Interviewer: The binder covers the exposed edge and face of a beta sheet, plus an adjoining helix, on a DHHA1 domain-containing protein from Verrucomicrobiota. It is an antibody Fv, numbered sequentially along each chain.

Target: MVAVFFEELPDGKVRVSMRSKNEKVNVCAICEKFGGGGHVLAAGARVRGTLAEVEKKVLEEVRDIVGRNS

Starting design: VH: QVQLVQSGAEVKKPGSSVKVSCKASGGSSSNYAISWVRQAPGQGLEWMGGIIVKFGTANYAQKFQGRVTITADESTSTAYMELSSLRSEDTAVYYCARESKSVKVGDDLTLYIPTIWGQGTTVTVSS VL: QSALTQPASVSASPGQSITISCTGTSSDVDIDLGVSWYQQHPGKAPKLLIFDFDFRASGVSHRFSGSKSGNTASLTISGLQAEDEADYYCASFDSNRNPVFGTGTKVTVL

Co-folded model of the target and the binder:
């Protein structure tokens, strides 16, 4: 299970915050694809785009990775 | 940067209605949710209801069901809250707040968290 | 009628730490869905500090931290400063996933 939070920033970016309860789902690796980082179970990124664009791109990546790991 | 600008203060008589506007400006617009939260003098925050702007679907707190109507105009990026049959206890500051998504992947659960708040609109109900 | 209970007030001297509790007191609220914390200075709109128990919002001082244990979420303010004097609200969700705010805590810096 991965929780993702989207916070709209003043500079036209969206702050993405992720938490995983499953050590096999490395949220740091996910956030690195978007120029971010952190720890295996807690990570973030600041992603350029509208809230809707960033939500779509990030959730596609998270769902893909969650679906590949059991 | 996104700002929420609300309409100005209102003085109303009991039994009348008030309609408060909340316009998003200064940033990218997208599909989002708006909450309405009020605060009576010296009291806490009270969620009244909200709307997902793209779909026009409103939800209301049970306490306000039947008296509150929440709408949105996507073309002007403006949400509205109308409260009818006003009473003196409706005297409060009324806030709109843009909600951010908290998504629990794997549980198909999306929660909306009030994040960016308007400046508030004071509504005074007096005879 | 509030399903989230906070202490009415907390006070401490500058430099000390305080903790504000937020307890689910009704079956109508499920704090496991997440707890947010808001700061409100007099005459100002609330400002988001913490979401999902312990994630800080952008631009929020690391002196603010959040935690959860059982049916209670907590906000800790370390290194208390004069500008921290404000009202603080927790928020979570009811069974219909609608926001629910706590009763509020007035923090006084002595």
């Amino acid at each position: 299970m991965v929780a993702v939070f989207f916070e709209e920033l003043p500079d036209g970016k969206v702050r993405v915050s992720m938490r995983s309860k499953n050590e096999k789902v490395n949220v740091c690796a996910i956030c690195e694809k978007f120029g971010g980082g952190g720890h295996v179970l807690a990570a973030g990124a600041r992603v350029r785009g509208t809230l809707a664009e960033v939500e779509k791109k990030v959730l596609e990546e998270v769902r893909d990775i969650v679906g590949r790991n059991s | 940067q996104v700002q929420l600008v609300q309409s100005g203060a209102e003085v109303k008589k009991p039994g009348s209605s008030v309609k408060v506007s909340c316009k998003a400006s200064g940033g990218s617009s997208s599909n989002y949710a708006i909450s309405w939260v009020r605060q009576a003098p010296g009291q806490g925050l009270e969620w009244m209801g909200g709307i997902i702007v793209k779909f026009g679907t409103a939800n209301y707190a049970q306490k306000f069901q039947g008296r509150v109507t929440i709408t949105a105009d996507e073309s002007t990026s403006t949400a509205y809250m109308e409260l009818s049959s006003l009473r003196s206890e409706d005297t409060a500051v009324y806030y709109c707040a843009r909600e951010s998504k908290s998504v629990k992947v794997g549980d198909d659960l999306t929660l909306y968290i009030p994040t960016i708040w308007g400046q508030g609109t004071t509504v005074t109900v007096s005879s | 009628q509030s399903a989230l209970t906070q202490p009415a007030s907390v006070s401490a001297s500058p430099g000390q730490s305080i903790t504000i509790s937020c307890t689910g007191t009704s079956s109508d609220v499920d704090i496991d869905l997440g707890v947010s914390w808001y700061q409100q200075h007099p005459g100002k709109a609330p400002k988001l500090l913490i979401f999902d128990f312990d994630f800080r919002a952008s631009g929020v001082s690391h002196r603010f931290s959040g935690s959860k244990s059982g049916n209670t979420a907590s906000l800790t303010i370390s290194g208390l400063q004069a500008e921290d004097e404000a009202d603080y609200y927790c928020a979570s969700f009811d069974s219909n996933r609608n926001p629910v705010f706590g009763t509020g805590t007035k923090v006084t810096v002595l």

Designer: Every structure and outcome here comes from computation, with no laboratory measurement behind it. Each variant is compared with the parent, the best design so far.

Interviewer: Would K to Y at heavy position 104, in CDR-H3, bind better or worse?

Designer: About the same is the prediction, so the parent stays. Lysine grazes target V2 and A3, while tyrosine rests against target A3 and F5. But the pose shifts and heavy R98 loses its salt bridge to target E8, so gains and losses may cancel.

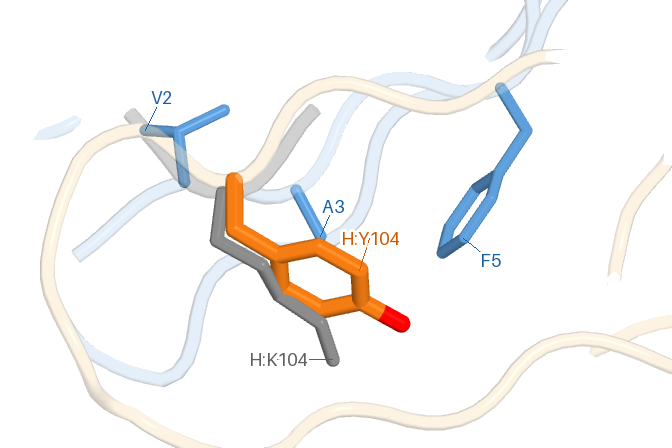
Heavy K to Y at 104 near target V2, A3 and F5, with the old side chain gray, the new orange and the target blue. Each close-up shows one of several predicted models, with close polar atoms joined by dashes; the text counts only contacts that most of the models share.

Interviewer: With S to R at heavy 102 and K to L at heavy 104, does binding drop?

Designer: No, predicted binding stays level, and neither edit is kept. Leucine settles against target A3, but arginine, like serine, only brushes the target strand around V4 and F5.

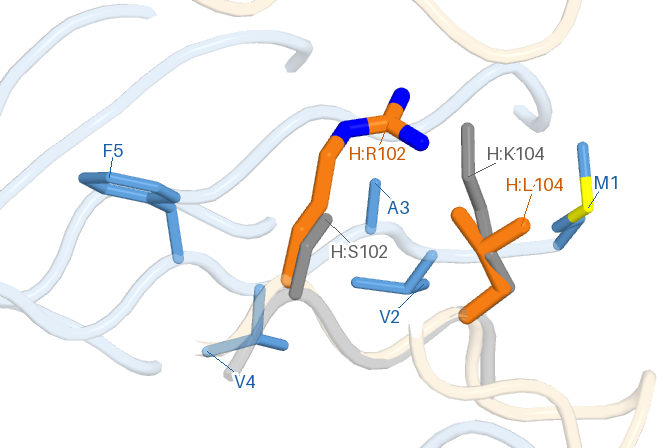
Heavy S to R at 102 and K to L at 104, beside target M1 through F5.

Interviewer: Is binding enhanced by S to D at heavy 100 with D to L at light 54, in CDR-L2?

Designer: No, predicted binding is greatly diminished, with no reliable pose. The serine lies against target F5 and hydrogen-bonds to the F6 backbone, and the light-chain aspartate forms a salt bridge with target R19. Adding charge at the first site or removing it at the second could be responsible.

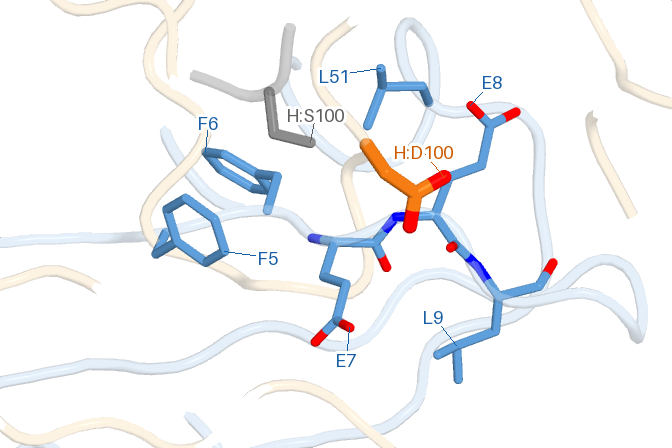
Heavy S to D at 100, laid onto the parent's pose, near target F5, F6, E7 and E8.

Interviewer: What is the net effect of S to G at heavy 28, in CDR-H1, with R to V at heavy 98?

Designer: No net effect is predicted, so the parent stands. Valine gives up the salt bridge to target E8, while glycine makes a backbone hydrogen bond to that residue, which serine only skims. One may offset the other.

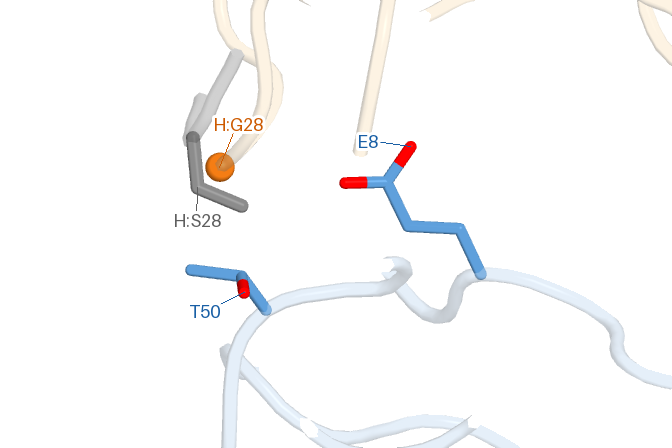
Heavy S to G at 28, with target E8 and T50.

Interviewer: What do you expect from K to W at heavy 101 with D to Y at light 52?

Designer: Binding is likely impaired, and the pose becomes uncertain. The lysine forms a salt bridge with target E55 and a backbone hydrogen bond with F6; the aspartate is at the margin of target A3 and R19. Either large ring might crowd the interface.

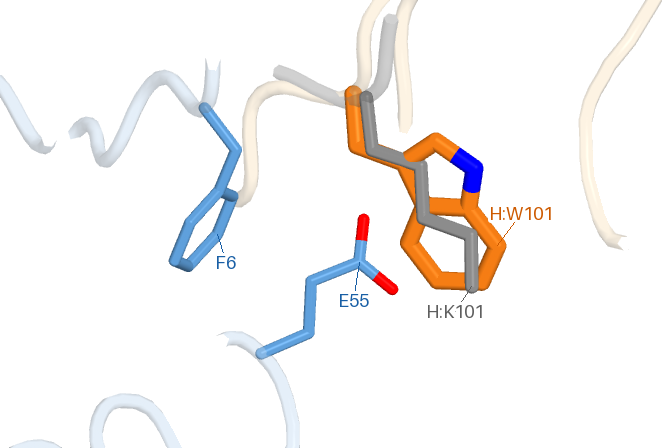
Heavy K to W at 101, with target F6 and E55.

Interviewer: Would K to P at heavy 101 bind better or worse?

Designer: Far better, in the prediction, and it becomes the parent. The salt bridge to target E55 disappears, but the backbone bond to F6 survives, and proline nestles against target F6 and L51. Its compact nonpolar ring probably suits that patch, and may stiffen the loop in a useful shape.

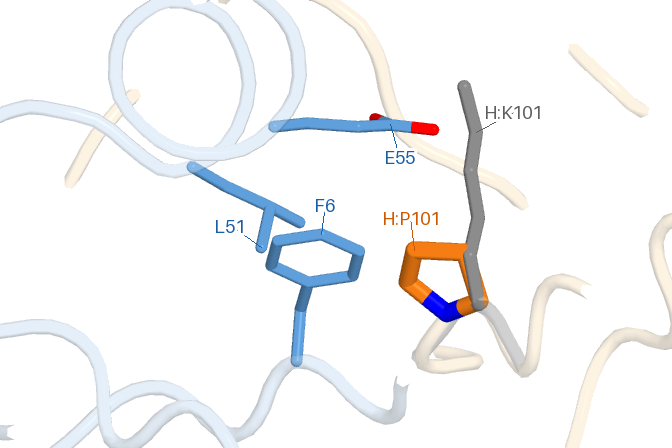
Heavy K to P at 101, with target F6, L51 and E55.

Interviewer: After P to Y at heavy 101, does binding go down?

Designer: Yes, predicted binding falls sharply. Tyrosine keeps the contacts with target F6 and L51 and adds a hydrogen bond to E55, although heavy S100 loses touch with target F5. Extra contacts apparently cannot replace proline's shape or rigidity.

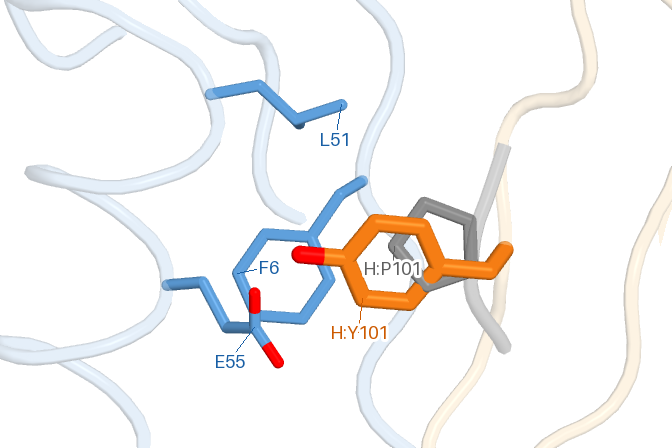
Heavy P to Y at 101, with target F6, L51 and E55.

Interviewer: Is binding enhanced by three heavy edits, S to L at 28, N to W at 31 and P to Y at 101?

Designer: No, it is predicted to be much diminished, without a dependable pose. In CDR-H1, the serine touches target T50 and the asparagine has no lasting contact. Tyrosine at 101 is already costly alone, so the other edits' effects are unclear.

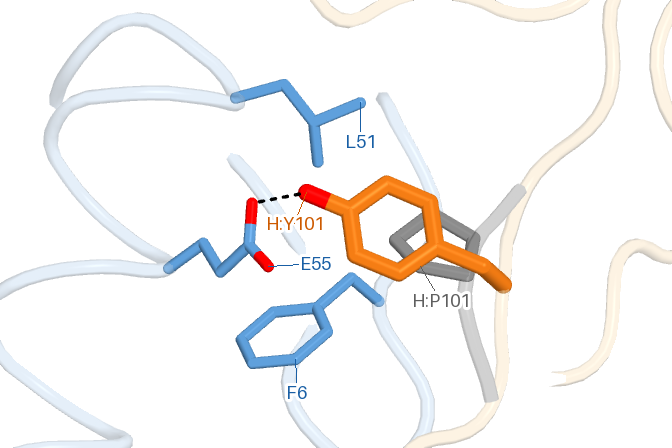
Heavy P to Y at 101, shown with target F6, L51 and E55.

Interviewer: What is the net effect of S to W at heavy 100, F to S at light 55 and A to V at light 57?

Designer: A large predicted loss, with no trustworthy placement. Tryptophan may not fit where serine bonds to the target F6 backbone. But the variant also removes a ring covering target S17, M18 and R19, and enlarges a residue near target E7 and R15, so the cause is unresolved.

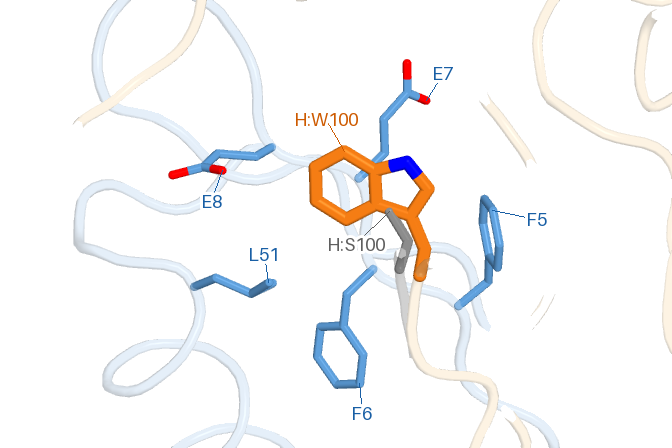
Heavy S to W at 100, near target F5, F6, E7 and E8.

Interviewer: What do you expect from S to L at heavy 102 with T to Y at heavy 115?

Designer: Binding is likely improved, and both edits carry forward. The old CDR-H3 residues only graze the target. Now leucine leans on target F5, a natural hydrophobic partner, while tyrosine reaches target E7 and hydrogen-bonds to it. Either or both could supply the gain.

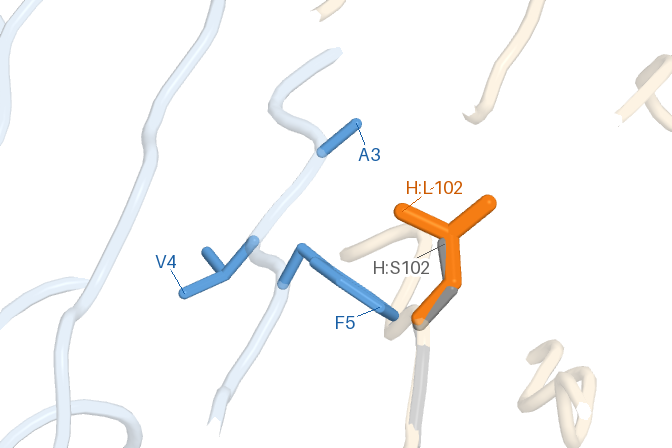
Heavy S to L at 102, with target A3, V4 and F5.

Interviewer: Would L to D at heavy 102 bind better or worse?

Designer: Far worse, by prediction. Aspartate loses the contact with target F5, retains only a faint one with V4, and the pose moves. A carboxylate is probably a poor neighbour for this nonpolar surface.

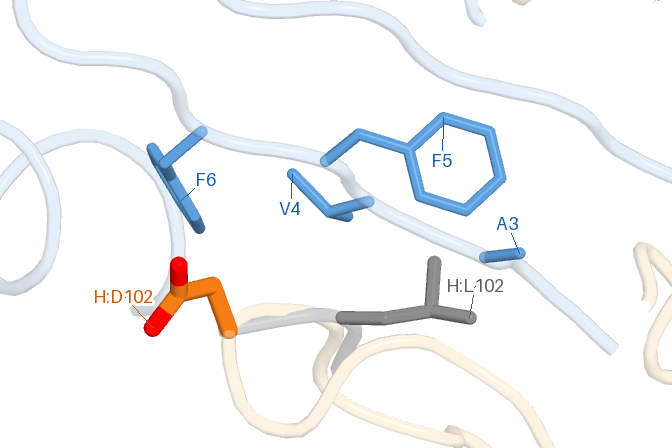
Heavy L to D at 102, with target A3 through F6.

Interviewer: Does binding drop with heavy P to K at 101, L to S at 102 and Y to S at 115?

Designer: Yes, steeply, in the prediction. Lysine regains target E55 but gives up L51. Serine at 102 still touches target F5, while serine at 115 loses E7. This largely undoes the earlier gains, and the restored salt bridge does not appear to compensate.

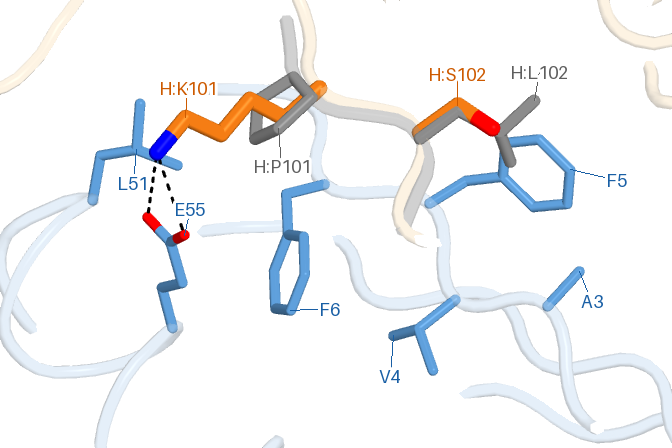
Heavy P to K at 101 and L to S at 102, with target F5, F6, L51 and E55.

Interviewer: Is binding enhanced by E to L at heavy 99, K to Y at heavy 104 and F to M at light 55?

Designer: Yes, predicted binding is enhanced, and all three join the parent. Heavy 99 has no stable target contact either way, and tyrosine sits more fully against target A3 than lysine. Methionine keeps target R19 but loses S17 and M18. These contacts do not clearly explain the gain, and the tyrosine alone is neutral in the starting design.

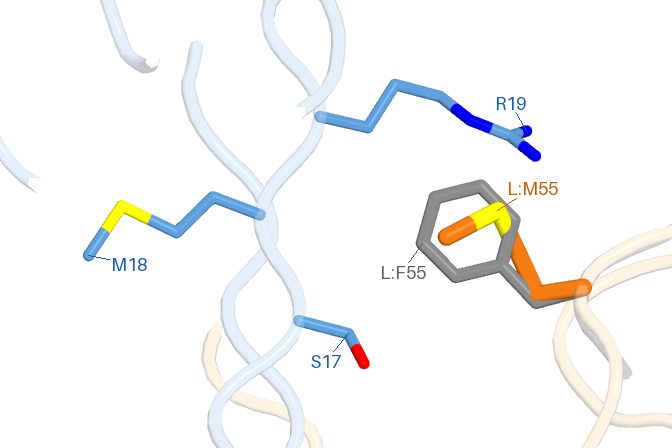
Light F to M at 55, with target S17, M18 and R19.

Interviewer: What is the net effect of V to I at heavy 103?

Designer: A large predicted loss. Both residues bond to the target V4 backbone and touch L59. Isoleucine also reaches target F6 and E55, but heavy P101 parts from target L51 and heavy R98 lies less closely against target E8. The extra carbon may overfill the space between strand and helix.

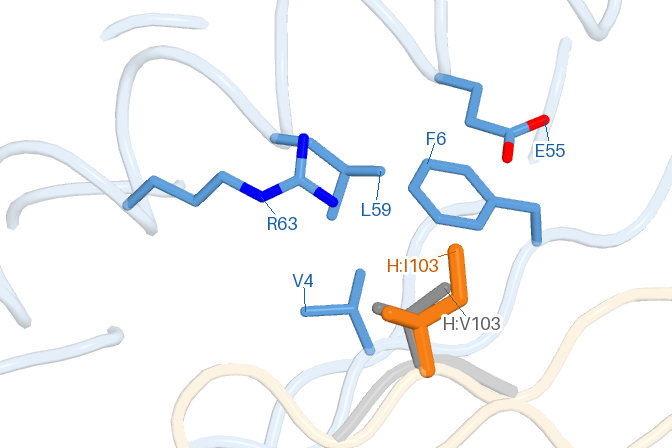
Heavy V to I at 103, with target V4, F6, E55 and L59.

Interviewer: What do you expect from L to R at heavy 102 with V to I at heavy 105?

Designer: Binding is likely impaired. Arginine still touches target F5 but brings positive charge near target R19. Isoleucine keeps valine's backbone bond to target V2 and its contacts with V62, R63 and V66, and presses on V2 as well. Repulsion or crowding is plausible, but neither is isolated.

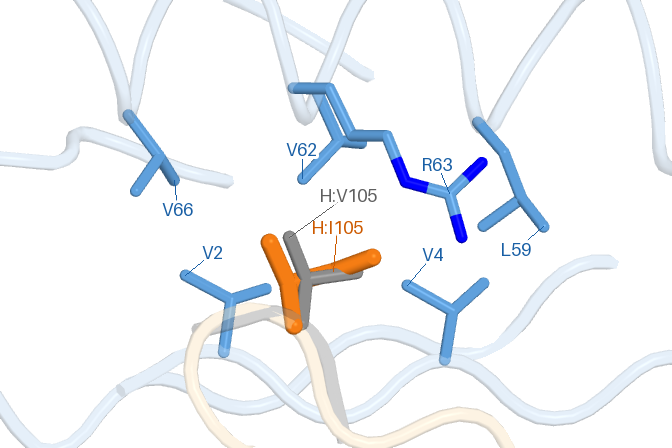
Heavy V to I at 105, with target V2, V62, R63 and V66.

Interviewer: Which design is best overall?

Designer: The one carrying heavy L99, P101, L102, Y104 and Y115 with light M55. It is predicted to bind far better than the start, with a confidently modelled interface.

Final design: VH: QVQLVQSGAEVKKPGSSVKVSCKASGGSSSNYAISWVRQAPGQGLEWMGGIIVKFGTANYAQKFQGRVTITADESTSTAYMELSSLRSEDTAVYYCARLSPLVYVGDDLTLYIPYIWGQGTTVTVSS VL: QSALTQPASVSASPGQSITISCTGTSSDVDIDLGVSWYQQHPGKAPKLLIFDFDMRASGVSHRFSGSKSGNTASLTISGLQAEDEADYYCASFDSNRNPVFGTGTKVTVL

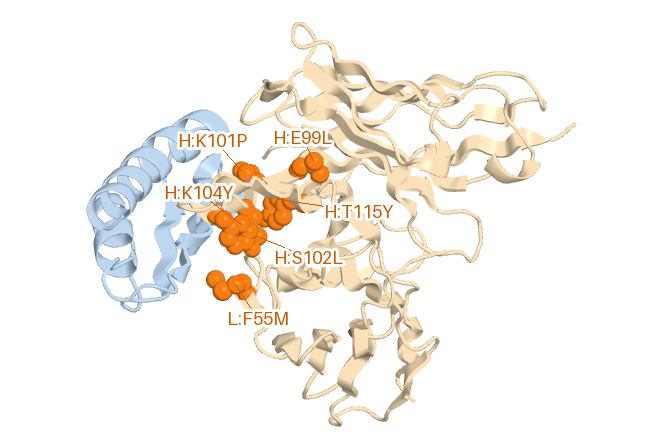
The final complex, with the target pale blue, the binder pale orange and side chains that differ from the start as orange spheres.

Interviewer: What does this target want from a binder?

Designer: The predictions favor a CDR-H3 running along the sheet's edge, with heavy 101, 103 and 105 making backbone bonds to target F6, V4 and V2. Compact nonpolar side chains suit those positions: proline at 101, and valines at 103 and 105 facing the helix. Leucine at heavy 102 suits target F5.

The best design also keeps a small serine at heavy 100, pairs heavy Y115 with target E7, and sets light D52 and D54 against target R19, though no variant tests these individually. The clearest things to avoid are tyrosine or lysine in place of proline at heavy 101, aspartate at heavy 102, and even one extra carbon at heavy 103.